# Mutating a minibinder against a plant protein kinase domain

The target is a protein kinase domain-containing protein from the plant order Fagales, and the sequence may cover just one domain. Its site is mostly helical, with a stretch of hydrophobic side chains bordered by charged residues and loops.

Target sequence: MGTIGYIAPEYGSEGRVSTKGDIYSYGMILLEMITRKKPTDEIFVGELGMRQWIASLRDRMEVVDDGLLRIEDGRDVTALQTILSSILELGLRCSEELPNGRLDIKDVVAKVNKIKLTLLGNRNRGV

Starting minibinder, 84 residues: DEEDDFGEAIKLLIDLIAELFEYANGDEVKVEPFIKGKPAEDDDDDDEKAYLEFTVYSSNGKERTFTLTSKAFIKLYKRLKKRQ

Backbone model:
């Protein structure tokens, strides 16, 4: 029940966890981090789910948790928005409906590491 | 070797959460993951009640909480902790 939104769609057919199912779960966590909404959030009713919600918006950044976009010092938020968009895109690429449409775990590791390094570089330079 | 890559993915996720929130808050943060609920009796069983929670603390006392309920990630996180 509480894990349904994190479990890959094909899992119910096989009854066991697969590598591509694990990537799906990883993707849903990335989306939760950005939106602060669980895939089981009560706003997701009927055919509306996390992915469909994100896809329904003209500007994808509208799903981002307000706490992540807050500018306390008047700092330029553009670099942060770029990072958040990259994480959001990665989460979507990991949670594709079909297993073969999802990234491999090696790609996930490489992409997360690249995002982390970019974020660290921005923090050090203030960009 | 995929299991090792998933272990790295978990470490990078924790780092990413910390770095992102440090950047957004402009302050140092600490991320504390811990397992809640009853873990499965063996590695192949369903962990229906278990979940992994990430709590983010900042120096000004703000916190954010994220819940990870993936059975695969709970298993991988337990393995990572044992190697510590």

The binder lays its first helix across target Y26, I29, M33, I105 and V109, with further contacts from its third strand, a loop and its second helix. Every structure and binding outcome here comes from computation, not from experiment. Each design is made from, and compared with, the best one so far, called the baseline.

## Design 1: A to W at position 9, R to E at position 64, T to Q at position 69

Predicted affinity is lower, so the starting design remains the baseline. Binder A9 sits against target Y26. W9 also reaches target D22, I23 and I105, but binder F6 loses target T19 and I23, which suggests crowding by the large ring. Binder E64 and Q69 only graze the target. Any of the three mutations could contribute.

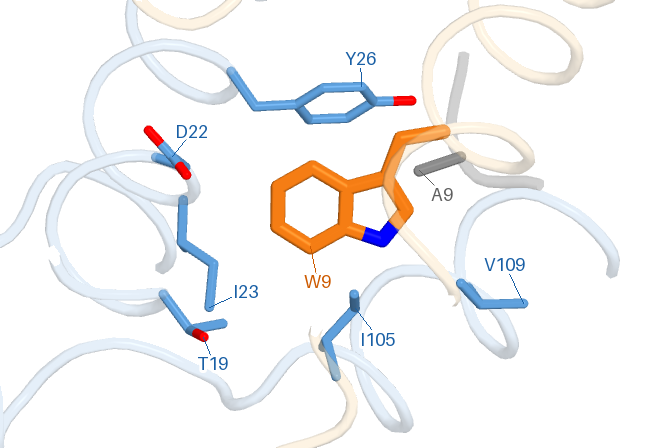
A to W at position 9 near target D22, I23, Y26 and I105, with the old side chain gray, the new one orange and target residues blue. Only one of the repeated predictions is pictured each time, with dashes for its possible hydrogen bonds; the text goes by what most predictions agree on, which may be fewer bonds.

## Design 2: E to S at position 22

The model finds this design about as likely to bind, and the baseline stays. Serine gives up the salt bridge from binder E22 to target R123. That pair appears to add little, perhaps because water competes well for both charges.

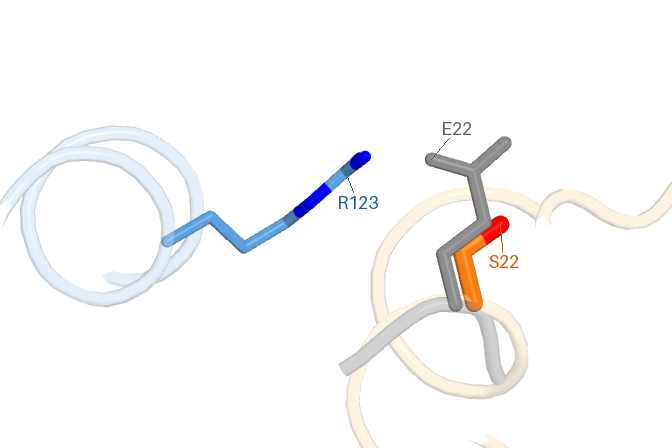
E to S at position 22, shown with target R123.

## Design 3: D to Y at position 5, N to L at position 25, T to H at position 69

Predicted affinity is far higher, and all three mutations enter the baseline. Where binder D5 touches only target I105, Y5 covers I105, K106 and V109. In the loop, binder H69 keeps threonine's contact with target T3 and adds target Y6 and a backbone hydrogen bond to S25. Binder L25 makes no lasting contact.

Elsewhere, binder F21 gains target M33, binder F54 gains target I29, and binder E48 hydrogen-bonds to target Y11. Broader packing at positions 5 and 69 is a plausible cause, though neither mutation is isolated.

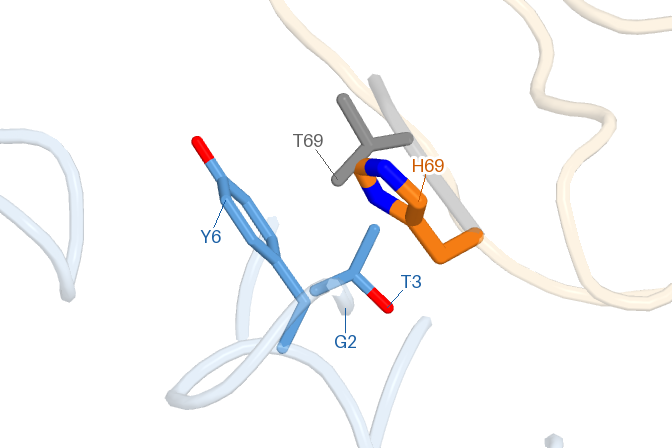
T to H at position 69, beside target G2, T3 and Y6.

## Design 4: E to G at position 2, L to R at position 13, F to Y at position 66

By the model, this design is far less likely to bind, and it is dropped. It cannot be placed reliably on the target, so only the old contacts offer clues. Binder L13 lies against target Y26 and I29, where arginine would probably bury a charge. Glycine also removes the side chain that meets target T19, and tyrosine adds a hydroxyl to a ring resting on target I29, E32 and M33. Their effects cannot be separated.

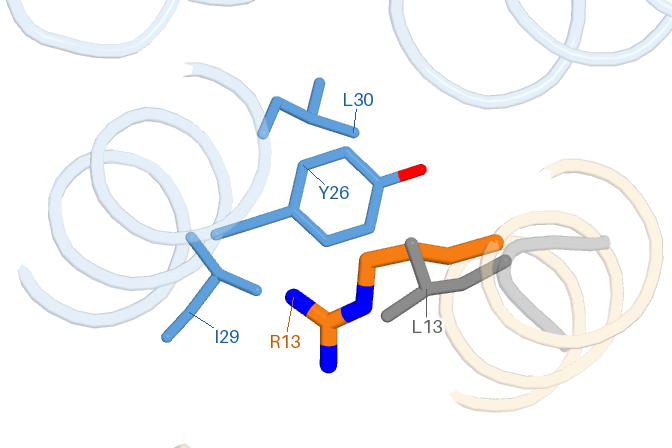
L to R at position 13, with target Y26, I29 and L30.

## Design 5: E to D at position 48

Predicted affinity hardly moves, and E48 is kept. Aspartate is one carbon shorter, and from this binder loop it only brushes target I7 and Y11. The lost hydrogen bond to Y11 seems dispensable.

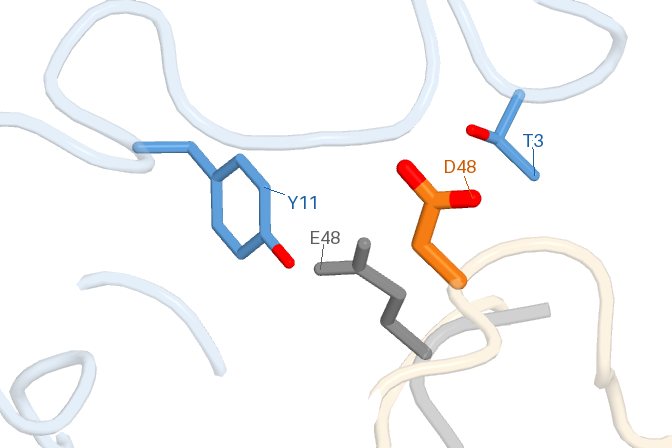
E to D at position 48, with target T3 and Y11.

## Design 6: F to V at position 66

This single mutation leaves predicted affinity far lower, so F66 stays. From the binder's third strand, the ring spans target I29, E32 and M33, which valine scarcely reaches. Valine is hydrophobic and suits strands, so the likely problem is that it is too small to cover this patch.

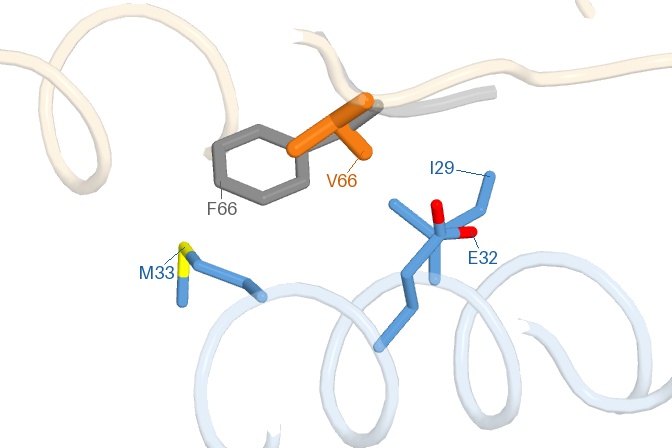
F to V at position 66, facing target I29, E32 and M33.

## Design 7: F to N at position 54

Binding is far less likely in the model, and the mutation is discarded. Binder F54, on the second strand, touches target I29, whereas N54 holds no contact. Binder L20 and F21 also lose target M33, and a few new contacts elsewhere do not compensate. The ring may support the binder's hydrophobic face as well as touching the target.

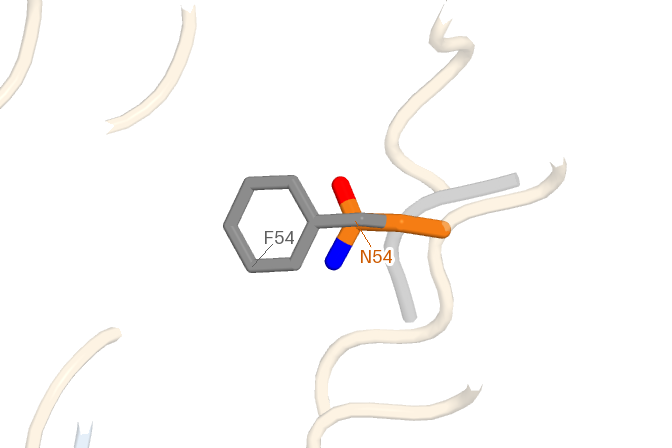
F to N at position 54, with the old binder laid onto the new pose and no target residue near enough to draw.

## Design 8: Y to F at position 23

Predicted affinity is about level, and the baseline keeps Y23. Near the end of the binder's first helix, either ring rests on target L80 and L119. Phenylalanine loses target R123 and makes a backbone hydrogen bond to target R75. The hydroxyl appears unnecessary.

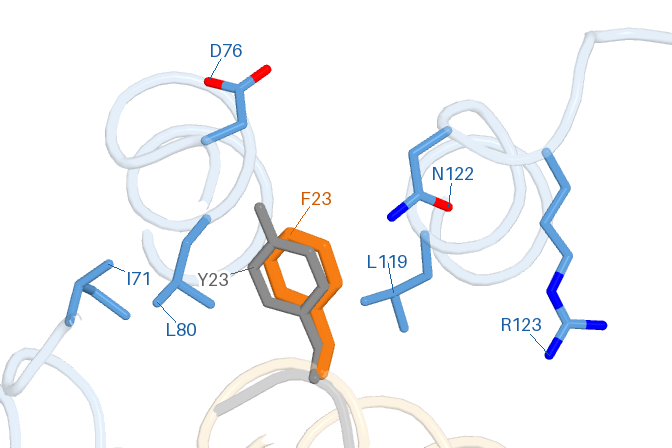
Y to F at position 23, among target L80, L119, N122 and R123.

## Design 9: E to Q at position 8, L to A at position 12, E to Q at position 19

The modelled likelihood of binding is essentially unchanged, and nothing is carried forward. Binder Q8 still meets target V109. Binder L12 touches target V109, V112, N113 and K116, of which alanine keeps only V112, while binder L16 picks up K116. Binder Q19 retains target L119 and L120 without the salt bridge to R123. Unless the mutations offset one another, neither the leucine's bulk nor that bridge matters much.

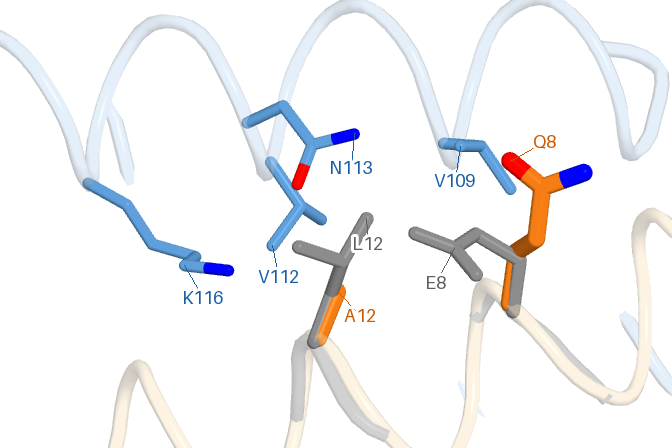
L to A at position 12 and E to Q at position 8, with target V109, V112, N113 and K116.

## Design 10: E to L at position 8, E to M at position 19, S to W at position 70

Together these give lower predicted affinity, and the baseline holds. Binder L8 keeps target V109, while M19 touches target K116 and L119 but loses L120 and the R123 bridge. In the binder's loop, S70 hydrogen-bonds to target D22. Tryptophan gives up that bond and presses against target D22, Y26 and I105, and binder F6 loses target I23. Since design 9 tolerates changes at positions 8 and 19, crowding by W70 is a reasonable but unproven explanation.

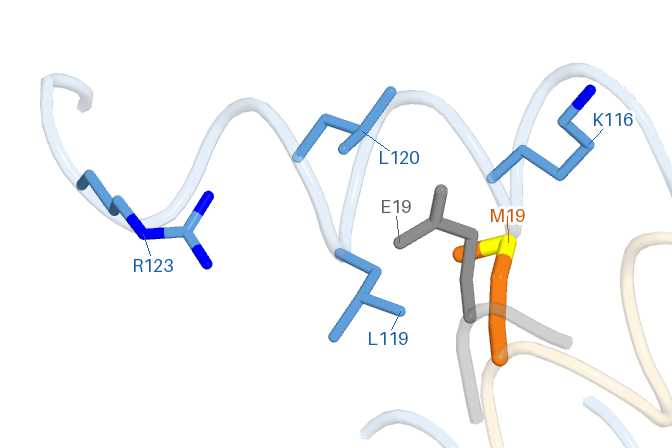
E to M at position 19, near target K116, L119, L120 and R123.

## Design 11: I to L at position 17, A to W at position 24, R to D at position 64

The model rates this design less likely to bind, and it is set aside. Binder L17 keeps target M33, and W24 extends beyond target L68 to R36 and G67. Binder R64 pairs with target D65 but sits near the like charge of R36, whereas D64 forms salt bridges with target R36 and K38.

Meanwhile, binder L20 loses target L84, binder F21 loses target M33, and binder F6 loses target I23. Disturbed hydrophobic packing may outweigh the attractive charge pairs.

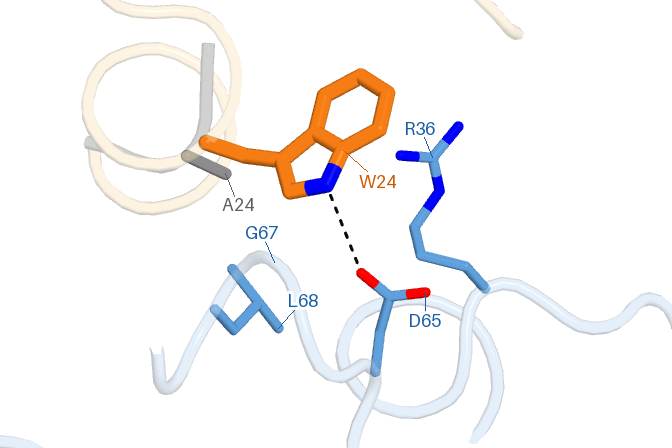
A to W at position 24 near target R36, D65, G67 and L68, with the old binder laid onto the new pose.

## Design 12: A to F at position 9, E to K at position 19, Y to F at position 23

Predicted affinity falls far below the baseline's, so none of these is kept. The binder shifts on the target, with F9 against target Y26 and V108, and its first helix loses contacts to target T19, I23 and V112. Binder K19 cannot form the bridge to target R123, while F23 keeps target L80 and L119. F23 alone is neutral in design 8, which points toward bulk at position 9, the reversed charge at 19, or both.

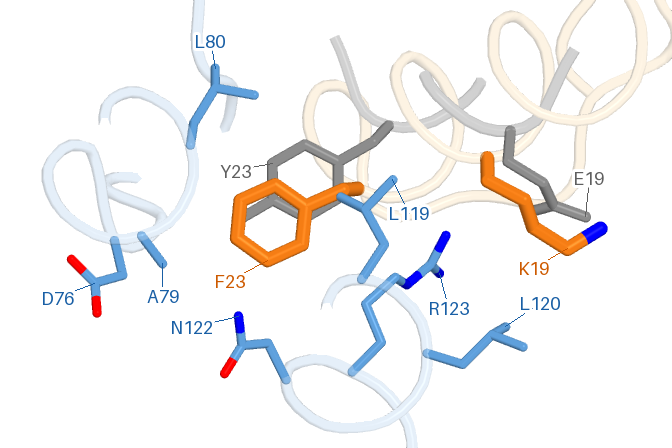
Y to F at position 23 and E to K at position 19, with target A79, L80, L119, L120 and R123.

## Design 13: Y to F at position 5

There is no clear change in predicted affinity, and Y5 remains. Both rings cover target I105, K106 and V109, suggesting that the ring does the work here and the hydroxyl adds little.

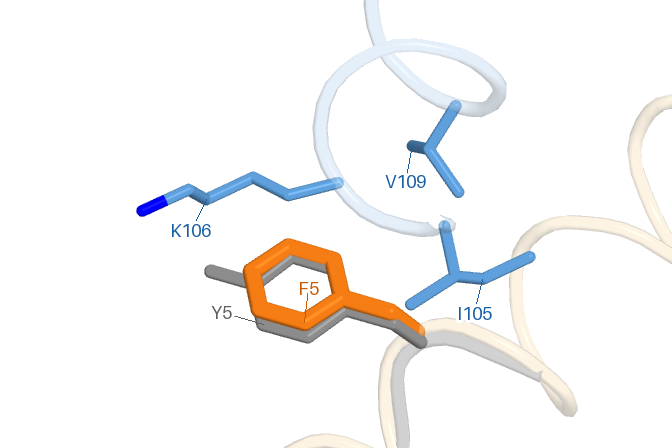
Y to F at position 5, against target I105, K106 and V109.

## Design 14: E to K at position 8, L to A at position 12, T to S at position 67

This design is about as likely to bind, by the model, and the baseline is unchanged. Binder K8 still touches target V109 despite its opposite charge, and binder S67 keeps target Y6. Binder A12 again reaches only target V112. All three positions look permissive.

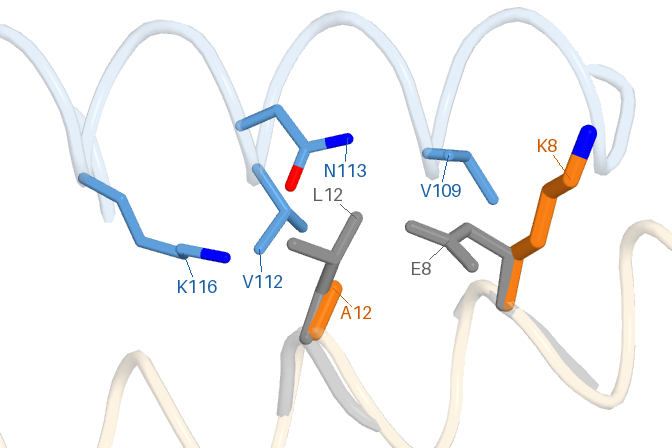
L to A at position 12 and E to K at position 8, beside target V109, V112, N113 and K116.

## Design 15: Y to L at position 5, E to S at position 22, A to E at position 72

Predicted affinity comes out lower, and the mutations are dropped. Binder L5 touches the same target residues as tyrosine, though it lacks the broad, flat face. Binder S22 loses the bridge to target R123, a loss tolerated in design 2. On the second helix, binder E72 touches target D22 as alanine does, but now two acids are neighbors. Repulsion there, poorer coverage at position 5, or both could account for the drop.

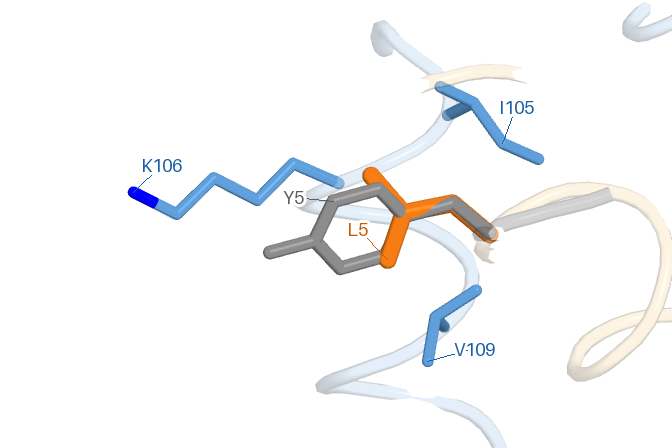
Y to L at position 5, with target I105, K106 and V109.

## Design 16: L to S at position 12

Modelled affinity is much the same, and L12 is retained. Serine keeps target V112 and hydrogen-bonds to target N113, while binder L16 again picks up target K116. Like the alanine variants, this suggests that position 12 needs no large hydrophobic side chain.

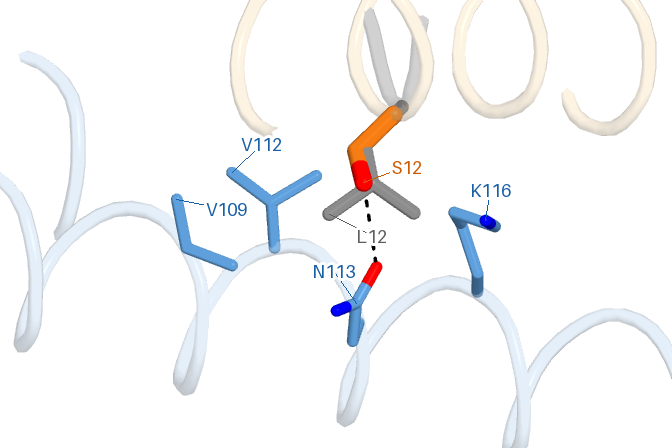
L to S at position 12, facing target V109, V112, N113 and K116.

## Design 17: L to E at position 12, R to A at position 64, L to W at position 68

The model makes binding far less likely, and the baseline stands. Binder E12 forms seemingly favorable links, a hydrogen bond to target N113 and a salt bridge with K116. Binder A64 loses the bridge to target D65. At position 68, leucine's contacts with target S25 and I29 give way to tryptophan's with Y26 and I29.

Binder F54 loses target I29 and binder F21 loses target M33, echoing design 7. W68 may be pushing this cluster apart, although it is not tested alone.

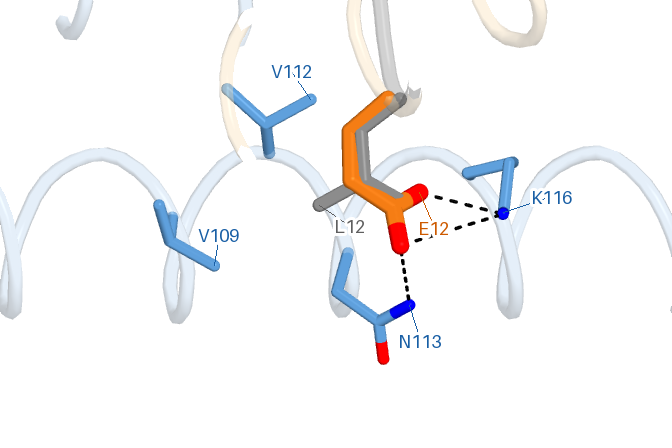
L to E at position 12, near target V109, V112, N113 and K116.

## Design 18: A to R at position 72

Predicted affinity is higher, and R72 joins the baseline. Arginine keeps alanine's contact with target D22 and adds a salt bridge to it. Charge complementarity is the likely reason, consistent with the drop when glutamate occupies this position in design 15. The gain comes even though binder E19 loses target L119 and its bridge to R123.

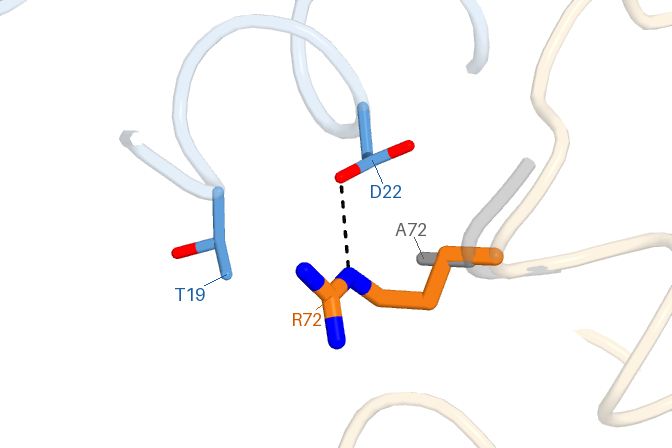
A to R at position 72, with target T19 and D22.

## The resulting binder

Design 18 is the best overall, with predicted affinity far higher than the starting design's. It carries D to Y at position 5, N to L at position 25, T to H at position 69 and A to R at position 72.

Final sequence: DEEDYFGEAIKLLIDLIAELFEYALGDEVKVEPFIKGKPAEDDDDDDEKAYLEFTVYSSNGKERTFTLHSKRFIKLYKRLKKRQ

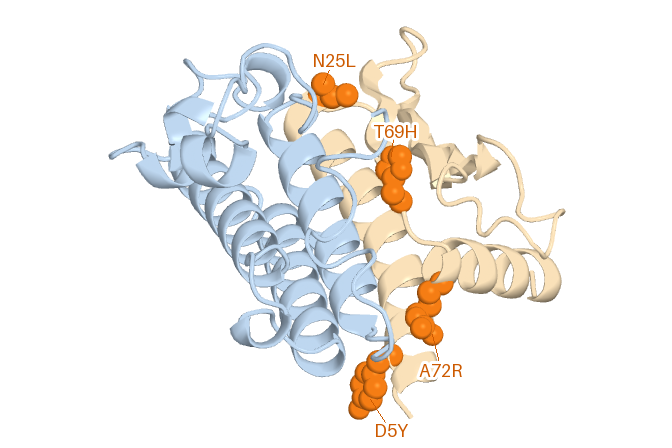
The whole final complex, with the target pale blue, the binder pale orange and side chains that differ from the start as orange spheres.

## What this target wants from a binder

The predictions favor close hydrophobic coverage of target Y26, I29 and M33. The clearest evidence is for the binder's phenylalanines at 54 and 66, where single mutations to smaller residues sharply lower predicted affinity. Binder L13, I17, L20, F21, L68 and F73 complete this surface, though none is tested alone.

Around that center, the predictions favor arginine at binder position 72, opposite target D22, and an aromatic ring, Y or F, at position 5 over target I105, K106 and V109. Binder H69 and L25 arrive with Y5, so their shares are unknown, and of the two only H69 holds contact with the target. Binder positions 8 and 12 accept varied side chains, while the E22 salt bridge, E48 hydrogen bond and Y23 hydroxyl each appear optional.

Combined mutations give more tentative warnings. The predictions favor keeping binder positions 9, 24 and 70 small, and avoiding a charge at 13, tryptophan at 68 or an acid at 72. Every design that replaces binder R64 also fares worse, always alongside other mutations. In these models, new salt bridges do not make up for disturbed packing at the hydrophobic center.